User: The target is a TetR/AcrR family transcriptional regulator from Nitrobacteraceae: MRYVEDHRRQTRDRIVENASYGLRQRGAEGLSVVDLMKLAGLTHGGFYNHFDSRAALVSEAIAFAMDQTTERWKKLATGKTSRERFEALIADYLSLRHRDNPKHGCALPTLAVDVARSSPSEQQALASKLEKMIDALVELLPGEPPGQARQIATGAIATLVGSIVLSRAVGAGKLSDRILDAGRKTVGGRTRKPQRRTTRATHCEKS

The starting binder is a nanobody: QVQLVESGGGLVQPGRSLRLSCAASGYTISKYVTAWYRQAPGKQRELVASIDALGDIEYADSVKGRFTISRDNGKNTVYLQMNSLKPEDTAVYYCNVGANPYWGQGTQVTVSS

Predicted structure:
């Protein structure tokens, strides 16, 4: 019984992880139970041994992917100053790679709108993971009052996600690159610099 | 000021190898996503390989198993080792660091009999 339960759990975890890659690549609407099981190298016949519904699998796969992003942010922060942590996160998230390879990216740019059309329980599951992502980003903003830091982190996540969504939607080209650049500058500008450094950055107004 | 200089391209026969280099200044490449892109005539620029600040590497399916991205932090240089080259690999190859919006001249790779 123990070995059967361990194998079943390992199989279930494989299904969730592989589903998450497919969903991030293609969105939720285009993948049937057959497709999702096939991504794990399985036929669909055992699906209901692991999951109550397609929606349950999709919700778990989104949660898995959001946890991956939160853990990536924590790893990026390791061994860095608070400014370096935030700059590293911005550069990583609004990278051309993240725009061009959604399969291994954050779930929110691809799947948040699908969840918005889903059940309240699926929305709550996403909200729970989003709170953890906000918490992780708050930890990168030491020196801010707690309420202000959380507002800044929440706005930053919205900007990061929106920048990826729009940069993908317009197709590769100059506008897409400009959207990513603008997003990086907008989020980076939320971290106030000493006044002298900020005024040096604005000296170009006279030219 | 960020500068990226691609080199190492050339004309080679199918099945041969090339090693591309991208020397960076103004950026510390170990802190950013560094990527190789390529653009064949009449096609959009496509992601070929990338290495990030954590050392995680990704490849396009069309080059997986044949190309290897690496970096030398001491030289602030990223490399693309391209083995078993095919005519379909013919393109101008560009590097990018951190989503720098400027694209340089790149380095031409031509695989032809």
């Amino acid at each position: 019984m123990r070995y059967v339960e361990d194998h079943r759990r390992q199989t279930r975890d494989r299904i969730v992880e592989n589903a998450s890659y497919g969903l991030r690549q293609r969105g939720a609407e285009g993948l049937s139970v057959v497709d999702l099981m096939k991504l794990a190298g399985l036929t669909h016949g055992g699906f209901y041994n692991h999951f109550d519904s397609r929606a349950a699998l999709v919700s778990e796969a989104i949660a898995f992917a959001m946890d991956q992003t939160t853990e990536r942010w924590k790893k990026l922060a390791t061994g860095k100053t608070s400014r370096e942590r935030f700059e590293a996160l911005i550069a990583d998230y609004l990278s051309l790679r993240h725009r061009d390879n959604p399969k291994h990216g954050c779930a929110l740019p691809t799947l948040a709108v699908d969840v918005a059309r889903s059940s309240p329980s699926e929305q709550q599951a996403l909200a729970s993971k989003l709170e953890k992502m906000i918490d992780a980003l708050v930890e990168l903003l030491p020196g801010e009052p707690p309420g202000q830091a959380r507002q800044i982190a929440t706005g930053a996540i919205a900007t990061l996600v929106g920048s990826i969504v729009l940069s993908r939607a317009v197709g590769a080209g100059k506008l897409s690159d400009r959207i990513l650049d603008a997003g990086r500058k907008t989020v980076g500008g939320r971290t106030r610099k000493p006044q002298r450094r900020t005024t040096r950055a604005t000296h170009c107004e006279k030219s | 000021q960020v500068q990226l200089v691609e080199s190492g391209g050339g004309l080679v026969q199918p099945g041969r190898s090339l090693r591309l280099s991208c020397a960076a200044s103004g950026y510390t490449i170990s802190k950013y996503v560094t990527a190789w892109y390529r653009q064949a005539p009449g096609k959009q620029r496509e992601l070929v390989a990338s290495i990030d600040a954590l050392g995680d590497i990704e490849y396009a399916d069309s080059v997986k198993g044949r190309f290897t991205i690496s970096r030398d932090n001491g030289k602030n240089t990223v490399y693309l080792q391209m083995n078993s080259l095919k005519p379909e690999d013919t393109a101008v190859y560009y590097c990018n660091v951190g989503a720098n919006p400027y694209w340089g001249q790149g380095t031409q790779v031509t695989v032809s009999s």

Where do they meet?

Expert: On a largely helical patch of the target. Numbering each chain sequentially, with no antibody scheme, the binder's CDR2 faces target Arg72, Lys75, Leu76 and Arg97. Its CDR3 lies by target Ser95, Leu96 and Arg184, and CDR1 and the framework add further contacts. None of these binders has been made or tested, so every structure and outcome is a prediction.

User: The starting design is the current lead. Is N96K an upgrade?

Expert: No, it is predicted to be a large downgrade. Binder Asn96, in CDR3, rests against target Leu96, and with lysine the complex cannot be modelled with confidence. A long, charged side chain may be hard to accommodate beside that hydrophobic leucine.

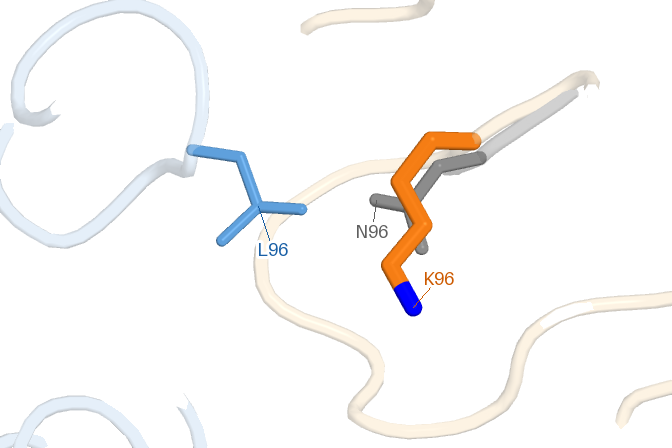
N96K beside target Leu96, with the old side chain in gray, the new one in orange and the target in blue. Each close-up shows one of several predicted models, with close polar atoms joined by dashes; some don't hold up in repeat predictions, and the text doesn't count them.

User: Say what G55D does to the interaction with the target.

Expert: Nothing notable; the predicted interaction holds. Neither glycine nor aspartate at this CDR2 position keeps in contact with the target, so the added charge apparently has no partner. The lead keeps Gly55.

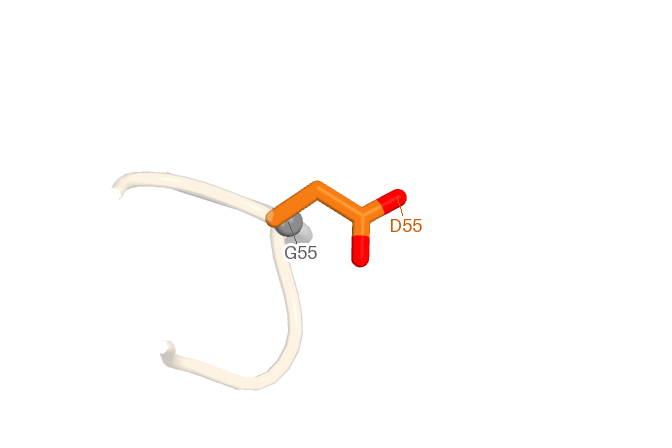
G55D, with no target residue close enough to draw.

User: Is the V33S+D56W+E58W variant worse at binding than the current lead?

Expert: Yes, far worse in the prediction. In CDR2, Trp56 gives up aspartate's salt bridge to target Arg72. Trp58 merely leans on target Asn101, where glutamate hydrogen-bonds to it and also touches Arg97 and His104. In CDR1, Ser33 gains a hydrogen bond to target Arg97 but loses Ser95. Removing two acids from a basic surface probably hurts, though the three effects cannot be separated.

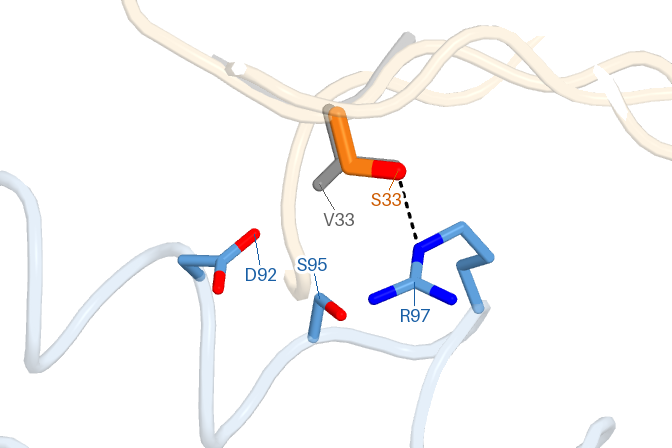
V33S with target Asp92, Ser95 and Arg97.

User: Label the A99P variant as gain, loss or neutral for binding.

Expert: A predicted gain, and it becomes the current lead. This CDR3 residue keeps its backbone hydrogen bond to target Arg184, while its packing shifts from target Ser95 and Leu96 to Ala91. Binder Glu58 also gains a salt bridge to target Arg97. Proline restricts the backbone, so it may hold the loop in a shape that suits the site.

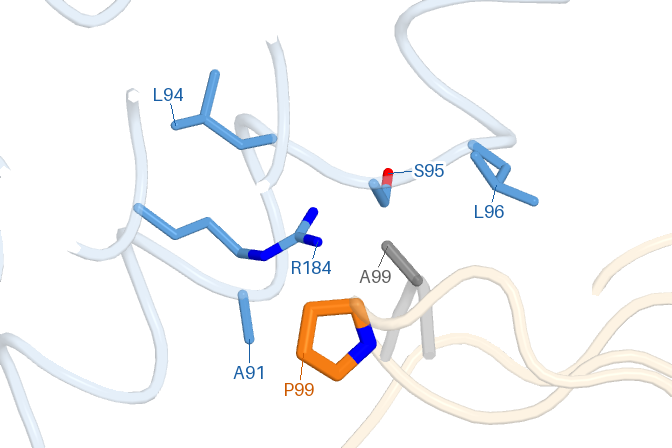
A99P with target Ala91, Leu94, Ser95, Leu96 and Arg184.

User: With Pro99 in place, is G55D an upgrade?

Expert: No, more of a sidegrade in the prediction. Binder position 55 again makes no lasting contact with the target, and glycine stays.

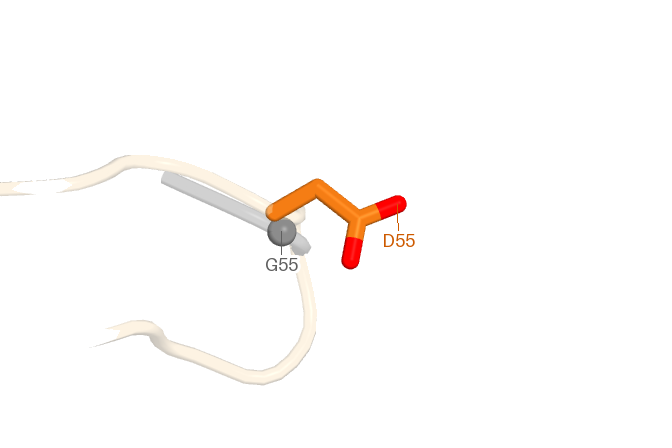
G55D on the Pro99 design, with no target residue within drawing range.

User: What does I57T do to the interaction?

Expert: The modelled interaction stays much the same. Neither side chain at this CDR2 position engages the target, which may be why a smaller, more polar one is tolerated. Framework Leu47 picks up a contact with target Asp100, but the lead is unchanged.

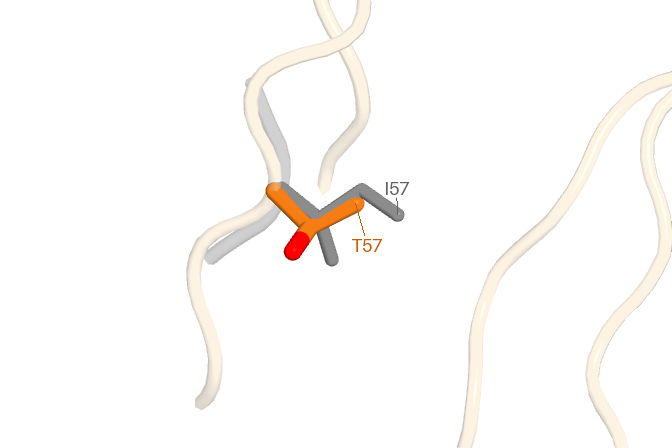
I57T, with no target residue near enough to show.

User: Does V33P+S50G+P101L bind worse than the current lead?

Expert: Yes, it is expected to be much worse, and no reliable docked structure emerges. In the lead, Val33 and CDR2 Ser50 both sit against target Arg97, Ser50 with a hydrogen bond, while CDR3 Pro101 only grazes the target. Glycine cannot make a side-chain hydrogen bond, and moving prolines could reshape two loops, but the cause is unresolved.

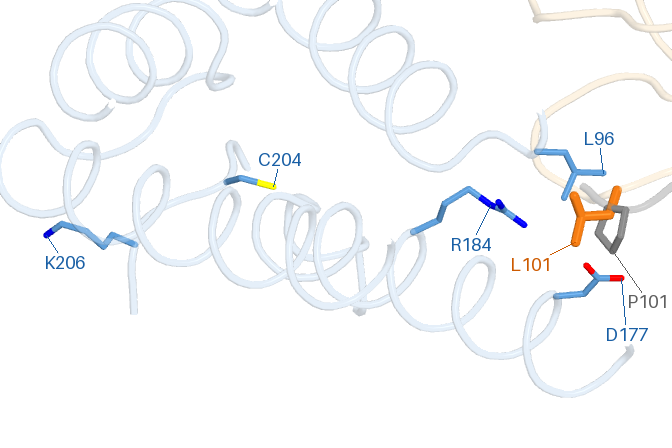
P101L with target Leu96, Asp177, Arg184, Cys204 and Lys206.

User: Is S50K+L54M+D56Q a gain, a loss or neutral?

Expert: A large predicted loss, with no dependable binding arrangement. All three replacements are in CDR2. Lys50 puts a positive charge where serine bonds to target Arg97, Gln56 removes the acid paired with target Arg72, and Met54 replaces the leucine lying against target Arg72, Lys75 and Leu76. A less acidic loop plausibly suits this basic patch poorly.

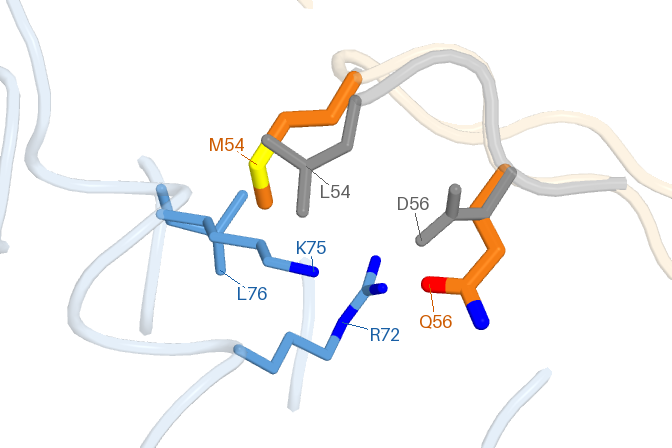
L54M and D56Q laid onto the earlier design's pose, with target Arg72, Lys75 and Leu76.

User: Is D52T+D56E+P101Q an upgrade?

Expert: No, the prediction is a steep downgrade. Binder Asp52, in CDR2, forms salt bridges with both target Arg72 and Arg97, whereas threonine only rests on Arg97. Glu56 preserves the bridge from its position to Arg72, and Gln101 packs against target Leu96 and Asp177. Losing the double bridge is the likeliest cost, although that replacement is not isolated.

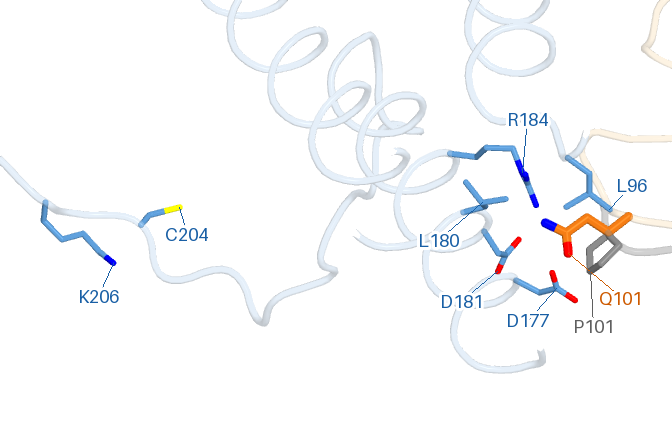
P101Q with nearby target residues, including Leu96, Asp177 and Arg184.

User: Say what S50G+D52R+Y102R does to the interaction.

Expert: It is predicted to loosen it greatly, leaving the binder's placement uncertain. Arg52 brings a positive charge to the spot between target Arg72 and Arg97, where repulsion would be expected, and Gly50 removes the hydroxyl that bonds to Arg97. Binder Tyr102, in CDR3, has no regular contact to lose.

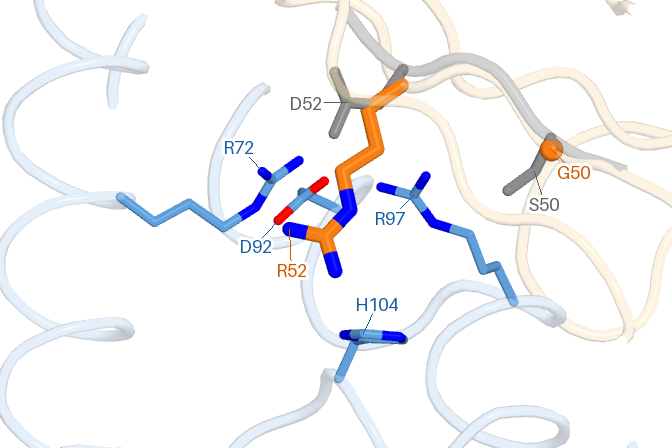
D52R and S50G laid onto the earlier design's pose, with target Arg72, Asp92, Arg97 and His104.

User: Is the L54F variant worse at binding than the current lead?

Expert: Yes, far worse as modelled. Phenylalanine touches the same target residues as leucine, Arg72, Lys75 and Leu76. Elsewhere, binder Glu58 loses its salt bridge to target Arg97, and binder Asn96 settles against target Leu96. These contacts hardly explain so large a drop; perhaps the rigid ring fits less well and nudges CDR2.

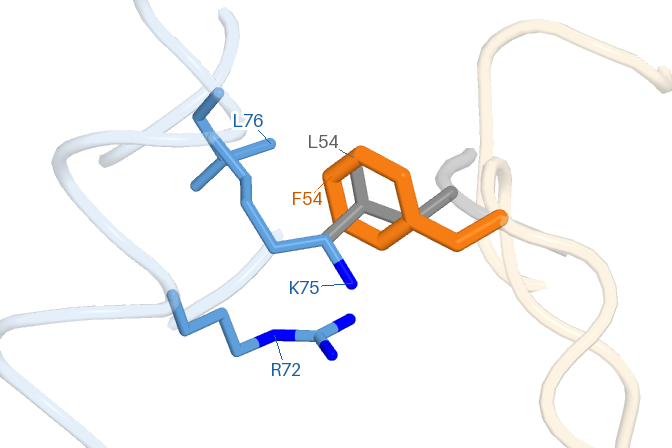
L54F with target Arg72, Lys75 and Leu76.

User: Label V33L+D52W+P101L as gain, loss or neutral.

Expert: A heavy predicted loss, without a trustworthy model of the complex. Trp52 removes the acid bridging target Arg72 and Arg97, and Leu33 enlarges another side chain beside Arg97. Lost charge pairing and crowding are both plausible, and the part played by Leu101 in CDR3 is unknown.

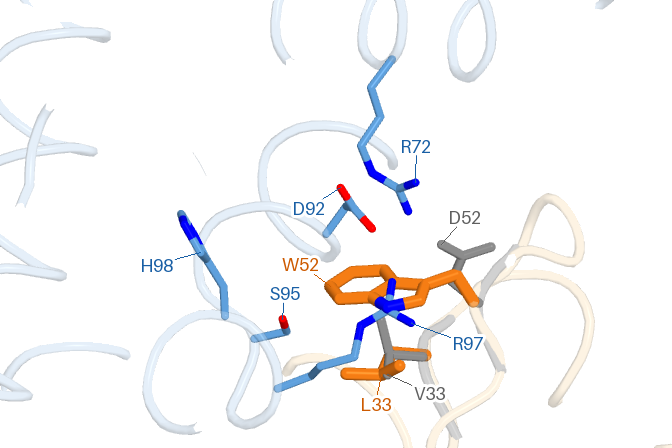
D52W and V33L laid onto the earlier design's pose, with target residues including Arg72, Ser95 and Arg97.

User: Is I51L+E58D+N96T an upgrade?

Expert: No, a large computed downgrade. Asp58 keeps the hydrogen bond to target Asn101 but loses glutamate's contacts with Arg97 and His104, salt bridge included. Binder position 51 stays off the interface, and Thr96, like asparagine in this lead, only brushes target Leu96. Binder Tyr32 and Leu47 also lose their contacts with target Ala91 and Arg97, respectively. The pattern suggests that position 58 needs reach as well as charge.

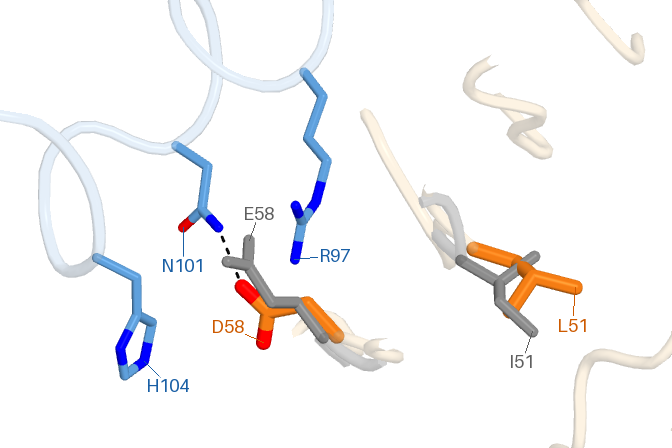
E58D and I51L with target Arg97, Asn101 and His104.

User: What does E58N+N96M+P99W do to the interaction?

Expert: It loosens the predicted interaction sharply, and the binder finds no convincing position. Asn58 lacks the charge that pairs with target Arg97, Met96 is a longer side chain beside target Leu96, and Trp99 puts a bulky ring where proline meets target Ala91. Any of them could contribute.

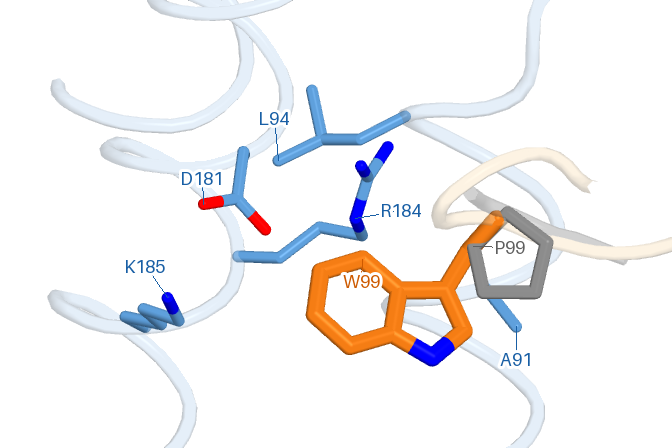
P99W laid onto the earlier design's pose, with target residues including Ala91 and Arg184.

User: Is L54A+N96V+P99M a weaker binder than the current lead?

Expert: Yes, it is predicted to be weaker. Ala54 still touches target Lys75 and Leu76 but no longer Arg72, and Val96 scarcely meets target Leu96. Met99 keeps proline's contacts and adds packing on target Arg184, while binder Asp56 gains a salt bridge to target Lys75. Those additions may not offset a smaller side chain at 54 and a more flexible CDR3.

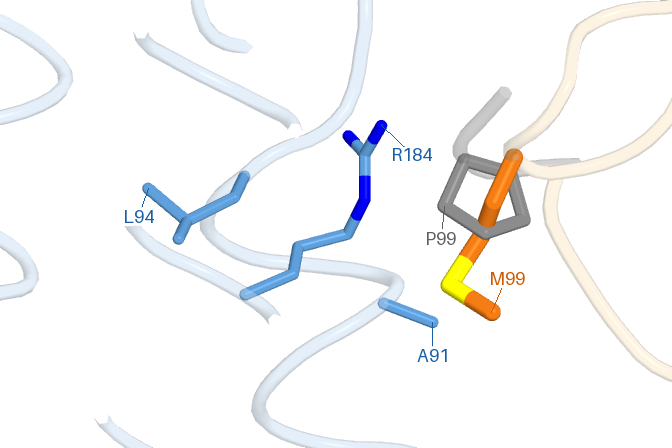
P99M with target Ala91, Leu94 and Arg184.

User: Gain, loss or neutral for D56N+P99A+N100S?

Expert: A predicted loss. Neutral Asn56 gives up the salt bridge to target Arg72, and binder Glu58 loses its bridge to target Arg97. Ala99 retains proline's contacts, and Ser100, like the asparagine before it, sits at the fringe near target Arg184. Weaker charge pairing is a reasonable explanation, but the trial also undoes the helpful A99P replacement.

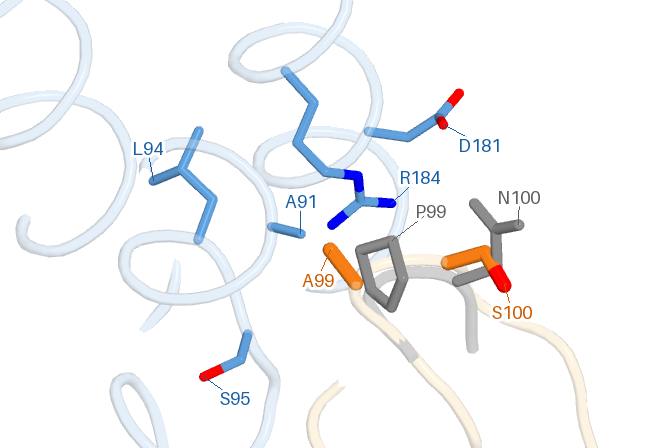
P99A and N100S with target residues including Ala91, Asp181 and Arg184.

User: Is D56E+I57T+N100E an upgrade?

Expert: Yes, a predicted upgrade, and all three replacements pass into the current lead. The longer Glu56 forms salt bridges with both target Arg72 and Lys75, where aspartate pairs only with Arg72. Thr57 makes no steady contact, and binder Glu100 lies near target Asp181, a like charge that would not be expected to help. The extra bridge is an appealing explanation, but neither D56E nor N100E is tried alone, and earlier variants with Glu56 or a bridge to Lys75 fare worse.

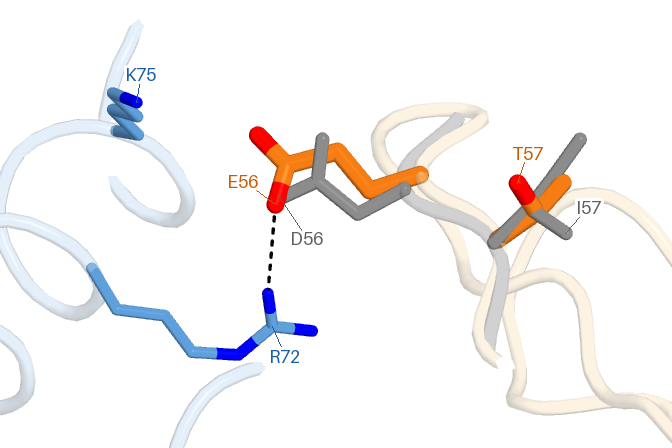
D56E and I57T with target Arg72 and Lys75.

User: Say what L54F+P99A+E100K does to the interaction.

Expert: It is expected to loosen it considerably. Phe54 touches target Lys75 and Leu76, as leucine does in this lead. Ala99 loses both the contact with target Ala91 and the backbone hydrogen bond to Arg184. Lys100 removes the like charge beside target Asp181 but forms no salt bridge with it. Phenylalanine at 54 and alanine at 99 each fare worse in single comparisons, so the lysine need not be responsible.

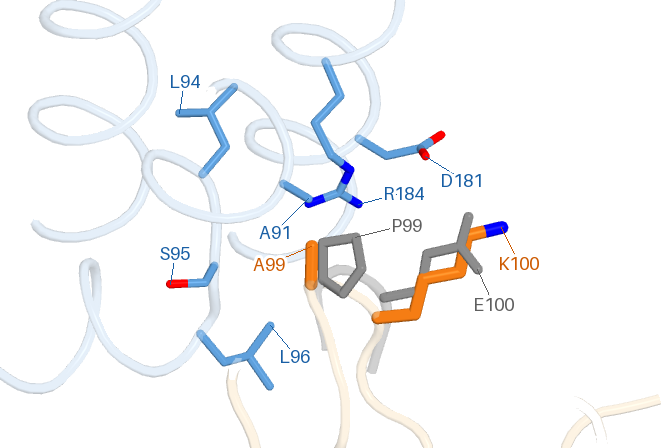
P99A and E100K with target residues including Ala91, Asp181 and Arg184.

User: Which design is best overall?

Expert: The one carrying D56E+I57T+A99P+N100E, which is predicted to bind far better than the starting nanobody and has a confidently modelled interface: QVQLVESGGGLVQPGRSLRLSCAASGYTISKYVTAWYRQAPGKQRELVASIDALGETEYADSVKGRFTISRDNGKNTVYLQMNSLKPEDTAVYYCNVGPEPYWGQGTQVTVSS

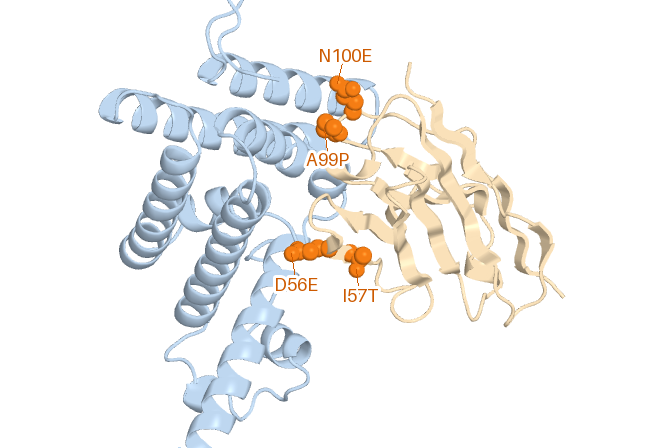
The final complex, with the target in pale blue, the binder in pale orange and the side chains that differ from the start as orange spheres.

User: What does this target want from a binder?

Expert: The predictions favor an acidic CDR2 against the target's basic patch: Asp52 between Arg72 and Arg97, Glu56 reaching Arg72 and Lys75, and Glu58 reaching Arg97, Asn101 and His104. Binder Ser50 and Val33 surround target Arg97 with compact side chains. Much of this rests on combined replacements, so individual contributions are uncertain.

Single replacements give firmer evidence for leucine over phenylalanine at binder position 54, against target Lys75 and Leu76, and for proline over alanine at 99, against target Ala91 and Arg184. Binder positions 55 and 57 tolerate the changes tried. Binder Tyr32, Tyr37, Leu47, Asp61 and Trp103 also contact the target but are never varied.

The predictions argue against removing the CDR2 acids, shortening Glu58, placing positive charge at binder positions 50, 52 or 96, and bringing bulky aromatic rings into the CDR2 contacts.